A tyrosine on a largely helical face is the landmark of this site on a thiamine-binding protein domain-containing protein from Bacillota. The binder is a nanobody of 113 residues. Every structure and outcome here is a computational prediction, and nothing has been measured.

Target: MPVVEVKVLPIGTDEASISSYIRDCYAIADSAIGVNVTLTPTSTILEGSLANIFPVVEAMHRSPFYHGADRVVTTMTIDDRQDKPLDMVSLVTSVISDDALL

Starting nanobody: EVQLVESGGGVVQPGGSLRLSCVASRISISGLEMAWYRQTPGNQRDWLATIFSLDIISYADSVKGRFTVSRDNAKNTVYLQMNSLRPEDTALYYCRDDDNDYWGQGTLVTVSS

Backbone model:
Amino acid sequence: MPVVEVKVLPIGTDEASISSYIRDCYAIADSAIGVNVTLTPTSTILEGSLANIFPVVEAMHRSPFYHGADRVVTTMTIDDRQDKPLDMVSLVTSVISDDALL
Amino acid sequence: EVQLVESGGGVVQPGGSLRLSCVASRISISGLEMAWYRQTPGNQRDWLATIFSLDIISYADSVKGRFTVSRDNAKNTVYLQMNSLRPEDTALYYCRDDDNDYWGQGTLVTVSS
């Protein structure tokens, strides 16, 4: 299951504090269905399918503009594993690959 | 060609409720970032609420807890449910497609005793 770390950095803000942007971003993530959310001091960790995560990150990125930010830089790190051994698939694939190569 | 048409505005007493509708044509609102704004004479448009894809919603502090946004993709419509209305909520209310920068014409809400 994908794990995504998100850091949202508003730049060139009006008088709103950075903490208000962070609270709104967390509220957005916490309201999402199908996504597990963990807040860290510097980021938000999202767990779920990418189809559910990407719209959440988009909303988190866009939210500071509505709250008066002039520019937003958002960093995502996606850790996604498809590490199920392919023992049954490898056996089938070696037979199929012999056919495909042949 | 793309049109956003707001409706449901009217005159209501303080403490009352209204439900605004925004019907889109020639564009699907599914997955779009749709927002509500309001404007009083001589002032800039104030952002109220945005509905993102997957019905994720953000509200301005001034309306949080009183206003609710929802979307019906089958009817291609965004709603603004306004409760506990106050005289200061009197304004022209706009729907906007914030992905493509299309505005509706607005619907007038008047809150007066």

Numbering is sequential along each chain rather than by an antibody scheme. At the start, the binder's E33, W47, T50, F52 and D98 surround that tyrosine, the target's Y66. Each mutant is built on the incumbent, the best design so far, and all substitutions are in the binder.

## Mutant 1: S58W/D98S/N100Y

S58 in CDR2 hydrogen-bonds to the target's D24. In CDR3, D98 packs against and hydrogen-bonds to the target's Y66, while N100 has no lasting contact. Carrying S58W/D98S/N100Y, the nanobody is probably a stronger binder than the starting design, by prediction, and it becomes the incumbent.

W58 lies against the target's D24, I28, S63, Y66 and H67. S98 keeps the bond to Y66 and adds a backbone hydrogen bond with the target's R62, while Y100 stays uninvolved. The binder's F52 shifts from the target's R62 and Y66 to I28, which the binder's I56 leaves, and the binder's S53 gains a hydrogen bond to the target's E58. Burial of the broad indole ring is a plausible source of the gain, but no substitution is isolated.

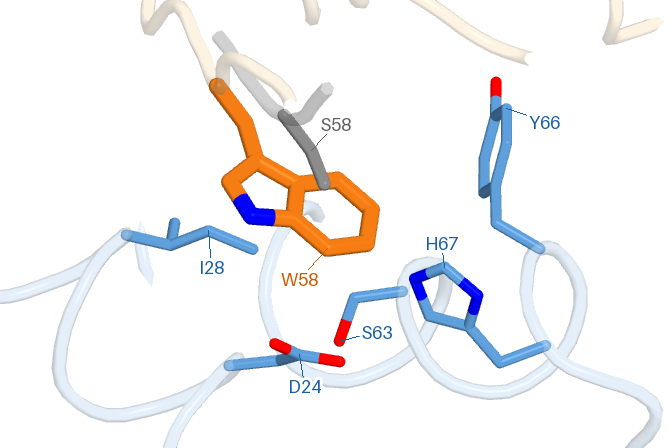
S58W beside the target's D24, I28, S63, Y66 and H67, with the old side chain gray, the new one orange and target residues blue. The close-ups each come from a single predicted structure, whose polar contacts are dashed; the text counts only contacts that most of the models share.

## Mutant 2: S53A

S53 in CDR2 hydrogen-bonds to the target's E58. My guess from the modelling is that S53A weakens binding sharply, so the incumbent stays.

No dependable complex emerges. Alanine lacks the hydroxyl that bonds to the carboxylate, which may matter to this incumbent, though the drop is large for so small a change.

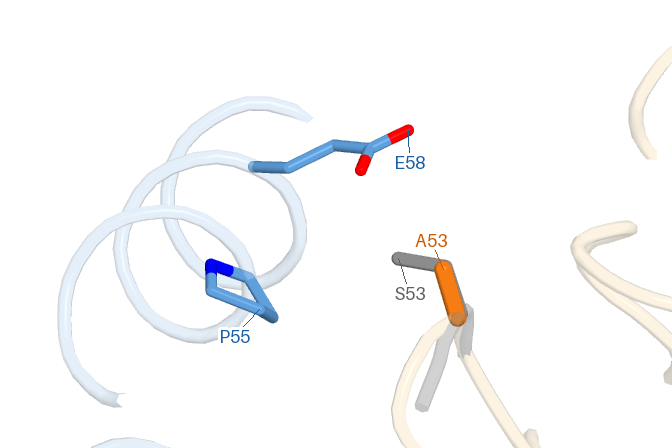
S53A overlaid on the earlier pose, near the target's P55 and E58.

## Mutant 3: F52V/R96N/S98Y

F52 in CDR2 rests on the target's I28 and A59. In CDR3, R96 grazes the target's Y66, and S98 bonds with R62 and Y66. F52V/R96N/S98Y seems to diminish predicted affinity greatly and is dropped.

The binder's placement becomes uncertain. Valine may underfill the phenylalanine's space, and tyrosine may crowd the serine's, but their effects cannot be separated.

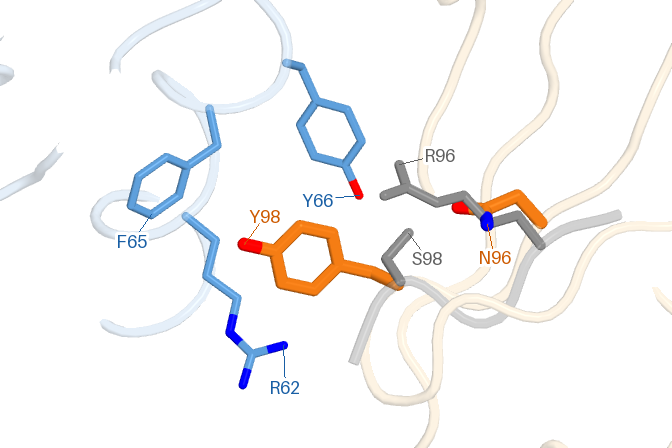
S98Y and R96N with the target's R62, F65 and Y66.

## Mutant 4: S98Q

S98 has its hydrogen bond to the target's Y66 and its backbone bond with R62. In this model, S98Q appears to leave the nanobody much worse at binding the target, and serine stays.

The prediction settles on no convincing arrangement. Glutamine can also hydrogen-bond, so length is the likelier problem: the shorter aspartate and serine both reach Y66 from here.

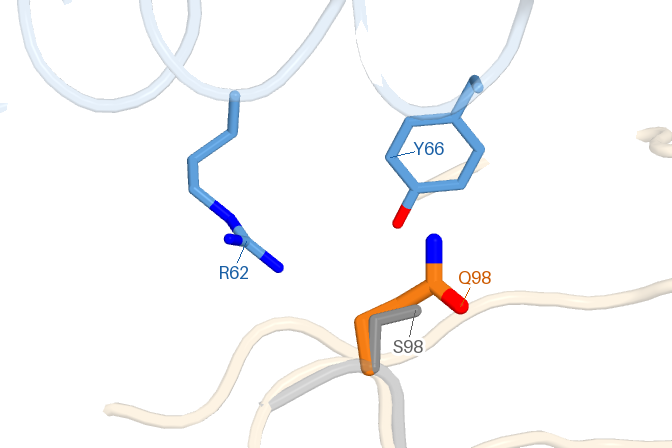
S98Q superimposed on the earlier pose, beside the target's R62 and Y66.

## Mutant 5: T50Y/S53G/I56L

Within CDR2, T50 touches and hydrogen-bonds to the target's Y66, S53 bonds to its E58, and I56 leans on its P55 and V56. Against the incumbent, T50Y/S53G/I56L loses heavily on predicted affinity and is set aside.

There is no trustworthy structure to inspect. A tyrosine may be too large for the threonine's place against Y66, although the missing serine hydroxyl or the leucine's different branching could also contribute.

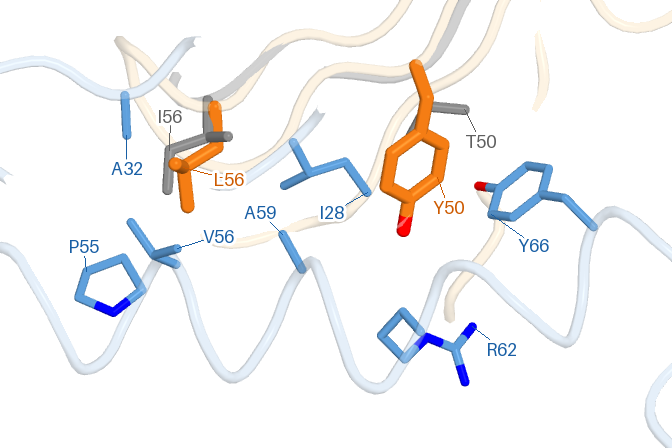
I56L and T50Y placed on the earlier pose, among target residues including P55, V56, R62 and Y66.

## Mutant 6: F52L/R96I

F52 covers the target's I28 and A59, while R96 only brushes its Y66. The computed change in binding for F52L/R96I is a large decrease, and the incumbent holds.

The binding mode is unresolved. Leucine is hydrophobic but may not replace a flat ring here. As in mutant 3, position 96 changes too, so the loss cannot be assigned to position 52.

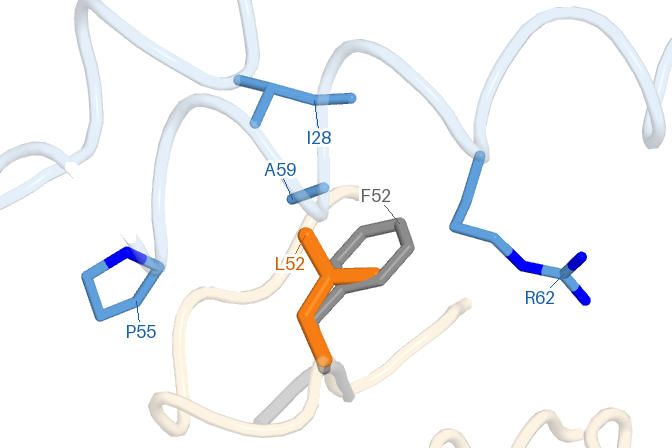
F52L overlaid on the earlier pose, facing the target's I28, P55, A59 and R62.

## Mutant 7: I57D

I57 in CDR2 makes only glancing contact with the target's S31. Carrying I57D, the nanobody is predicted to be a stronger binder than the incumbent, and it takes over.

D57 forms a backbone hydrogen bond with the target's S31. A small polar residue probably suits this edge better than a hydrophobic one with little to bury against, and may let the chains settle closer.

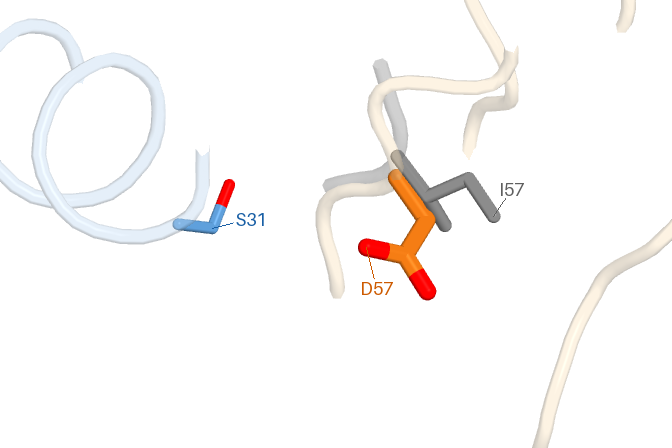
I57D next to the target's S31.

## Mutant 8: D57Y/W58R/R96W

D57 has the backbone bond with the target's S31, W58 spans the target patch from D24 and I28 to H67, and R96 now has no persistent contact. My guess, on the computed evidence, is that D57Y/W58R/R96W weakens binding severely; it is not kept.

The model cannot place this mutant reliably. Arginine could in principle pair with the target's D24, but it probably covers the patch poorly compared with an indole. The two new aromatics may also be responsible.

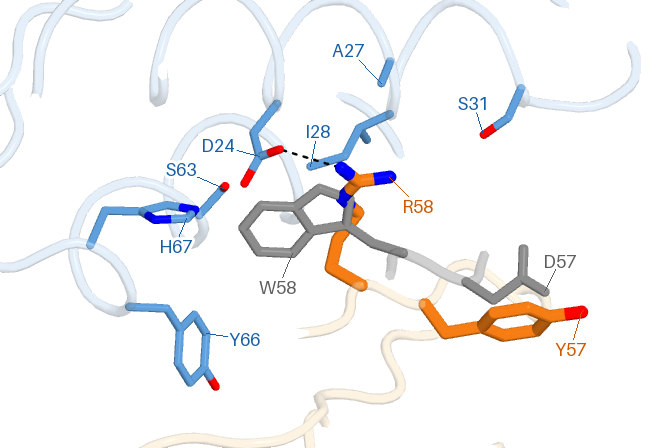
W58R and D57Y with target residues including D24, I28, S31, Y66 and H67.

## Mutant 9: G31N/D99T

Neither G31 in CDR1 nor D99 in CDR3 touches the target consistently. G31N/D99T seems to enhance predicted affinity, and this mutant becomes the incumbent.

N31 and T99 make no stable contact either, so the contacts do not explain the gain. In the starting design D99 lies near the target's like-charged E58, so relief of repulsion is possible but unproven.

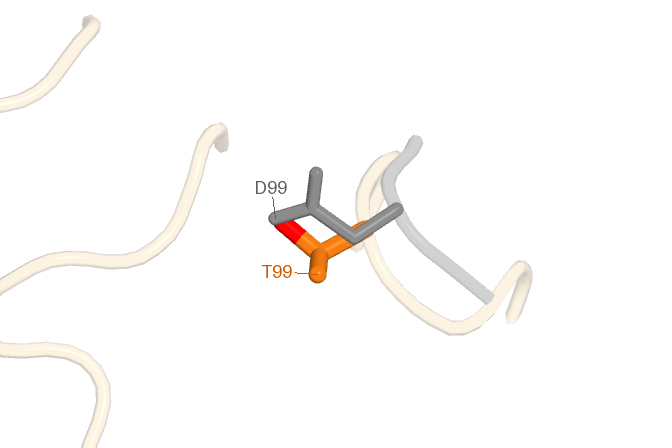
D99T, with no target residue close enough to be drawn.

## Mutant 10: E33L

E33 in CDR1 forms a salt bridge with the target's R62 and a hydrogen bond to its Y66, lying against both. In this model, E33L appears to leave the nanobody far worse at binding the target, so glutamate stays.

No credible pose remains. Leucine offers similar bulk but neither polar interaction, which points to the carboxylate as the important feature.

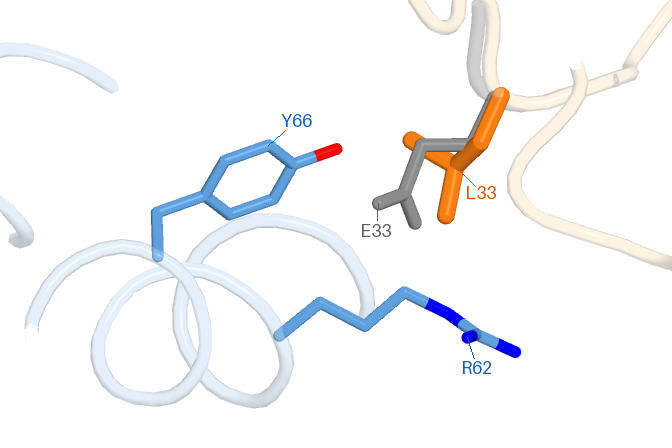
E33L superimposed on the earlier pose, beside the target's R62 and Y66.

## Mutant 11: S53A/L54G/W58N

In CDR2, S53 by now only skims the target's P55 and E58, L54 rests on P55, and W58 covers the target's D24, I28, S63, Y66 and H67. Against the incumbent, S53A/L54G/W58N loses on predicted affinity by a wide margin and is discarded.

N58 hydrogen-bonds to the target's D24 and touches I28, but no longer covers S63, Y66 or H67. G54 hardly reaches the target's P55, and A53 is as marginal as the serine. The binder's F52 moves from the target's I28 back to R62 and Y66, the binder's I56 trades the target's A32 for A59, and D57 loses its bond with the target's S31. Reduced packing at binder positions 54 and 58 is the likely cost, and the new hydrogen bond does not appear to offset it.

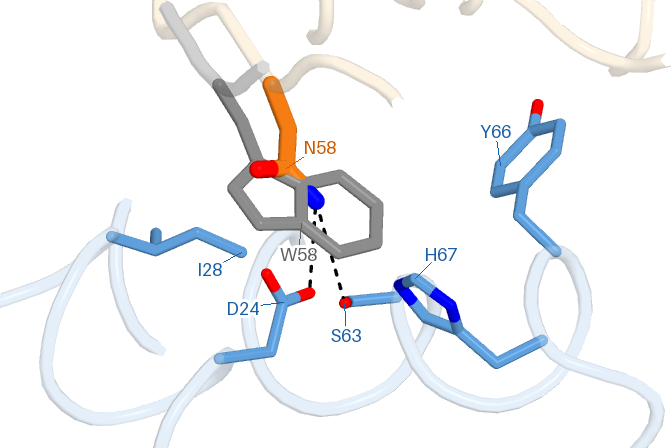
W58N with the target's D24, I28, S63, Y66 and H67.

## Mutant 12: F52G/S53H

F52 sits on the target's I28 and A59, and S53 lightly touches its P55 and E58. The predicted effect of F52G/S53H on binding is a steep decrease, leaving the incumbent in place.

The complex is poorly defined. Glycine removes the ring and may loosen CDR2, while histidine may be too bulky next door; either could be the cause.

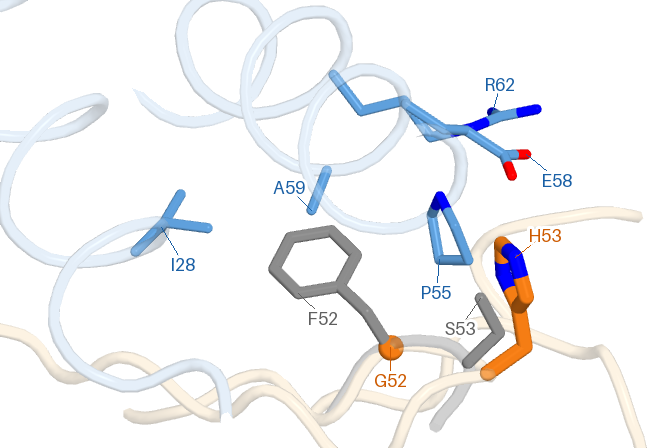
S53H and F52G placed on the earlier pose, near the target's I28, P55, E58, A59 and R62.

## Mutant 13: E33N/I56Y

E33 holds the target's R62 and Y66, while the binder's I56 nestles against the target's A32, P55 and V56. Carrying E33N/I56Y, the nanobody is expected to be a much weaker binder than the incumbent, which stays.

Its docking is uncertain. Asparagine is polar but shorter and uncharged, so it cannot make the salt bridge, and tyrosine may overfill the isoleucine's nonpolar niche.

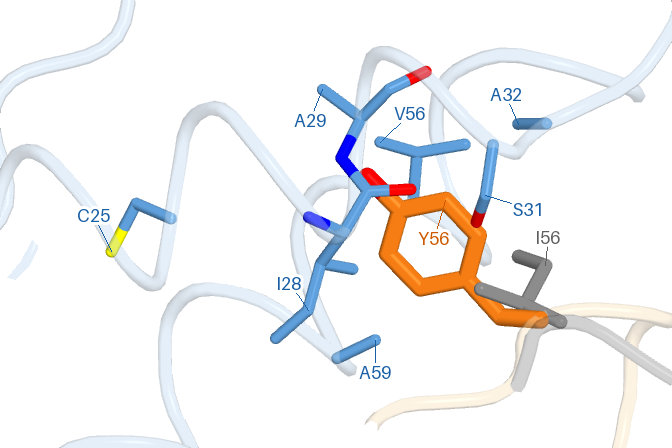
I56Y overlaid on the earlier pose, among target residues including I28, A32, V56 and A59.

## Mutant 14: E33Y/F52Y

E33 pairs with the target's R62 and bonds to its Y66, and F52 lies on its I28 and A59. My guess from the prediction is that E33Y/F52Y weakens binding greatly, and neither substitution is retained.

No reliable interface emerges. Losing the charge at position 33 may be enough to explain this, so the result says little about an added hydroxyl at 52.

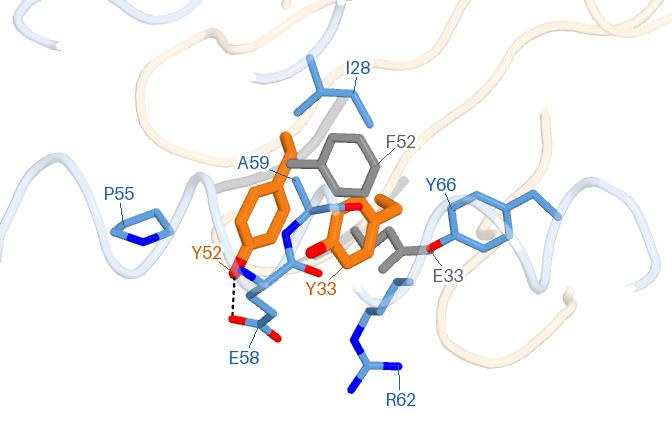
E33Y and F52Y with target residues including I28, A59, R62 and Y66.

## Mutant 15: E33I

E33 supplies the salt bridge to the target's R62 and a hydrogen bond to its Y66. E33I seems to diminish computed affinity drastically, and the incumbent is unchanged.

The model finds no convincing placement. Isoleucine, like leucine, is tested alone here, and both results suggest that hydrophobic bulk cannot stand in for the carboxylate.

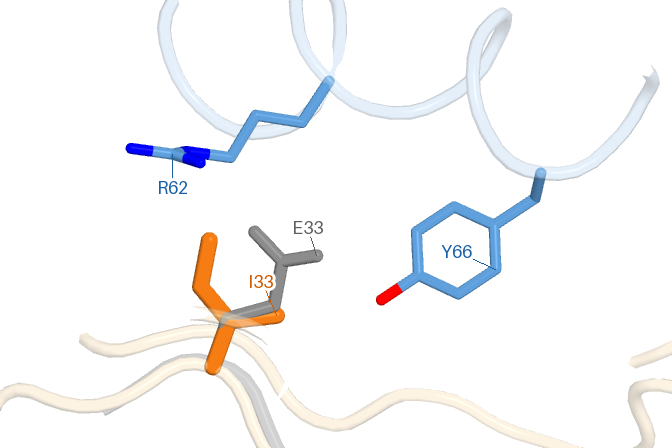
E33I superimposed on the earlier pose, next to the target's R62 and Y66.

## Mutant 16: T50N/W58R

T50 hydrogen-bonds to and presses on the target's Y66, which W58 also touches along with D24, I28, S63 and H67. In this model, T50N/W58R appears to leave the nanobody far worse at binding the target, and it is rejected.

The pose cannot be trusted. Both substitutions alter neighbors of the target's Y66, and they probably disturb the fit around its ring, though neither is isolated.

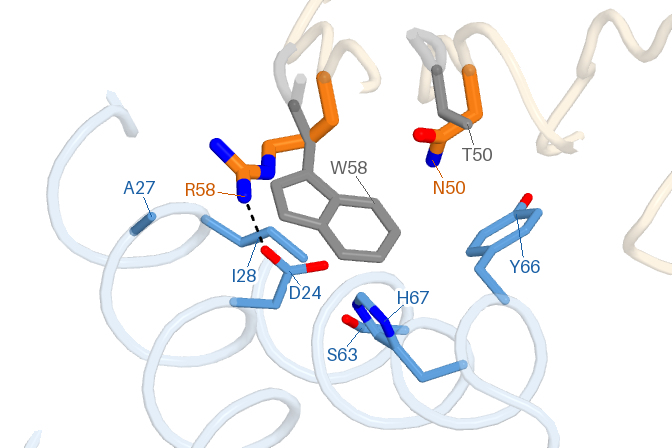
W58R and T50N with target residues including D24, I28, S63, Y66 and H67.

## The final design and what the site asks for

The best design is mutant 9, which carries G31N/I57D/S58W/D98S/D99T/N100Y. It is predicted to bind far better than the start, with a confidently modelled interface.

Final nanobody: EVQLVESGGGVVQPGGSLRLSCVASRISISNLEMAWYRQTPGNQRDWLATIFSLDIDWYADSVKGRFTVSRDNAKNTVYLQMNSLRPEDTALYYCRDSTYDYWGQGTLVTVSS

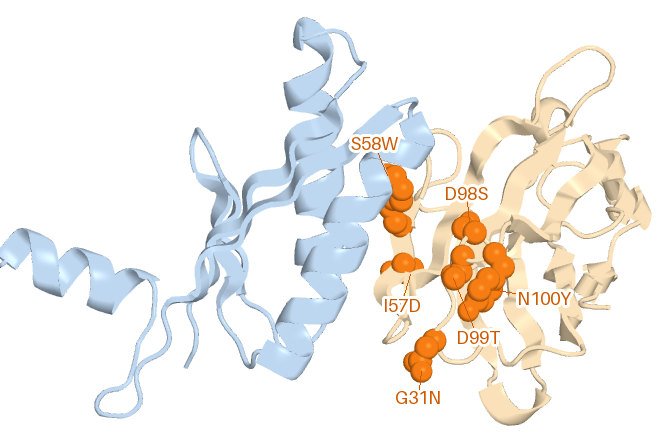
The final complex, with the target pale blue, the binder pale orange and side chains that differ from the start as orange spheres.

The predictions favor a binder that encloses the target's Y66. E33, T50 and S98 hydrogen-bond to it, while W47 and W58 lie against both it and the target's H67. The best-supported preferences are glutamate at binder position 33, which also pairs with the target's R62, and a short polar side chain at 98. Tryptophan is favored at 58, although it is never tested alone.

Beside this core, the models favor nonpolar CDR2 side chains: F52 on the target's I28 and A59, L54 on its P55, and I56 on its A32, P55 and V56. Evidence for these, and for T50, comes only from combined substitutions. At the edges, the predictions favor serine at 53 and aspartate at 57, near the target's S31, and the final model shows a salt bridge from framework D61 to the target's R23. The binder's N31, T99 and Y100 come with improved mutants but have no evident contact role.

The models disfavor removing the charge at binder position 33, lengthening the side chain at 98, and, more tentatively, replacing the aromatic rings at 52 and 58 with smaller or more flexible side chains.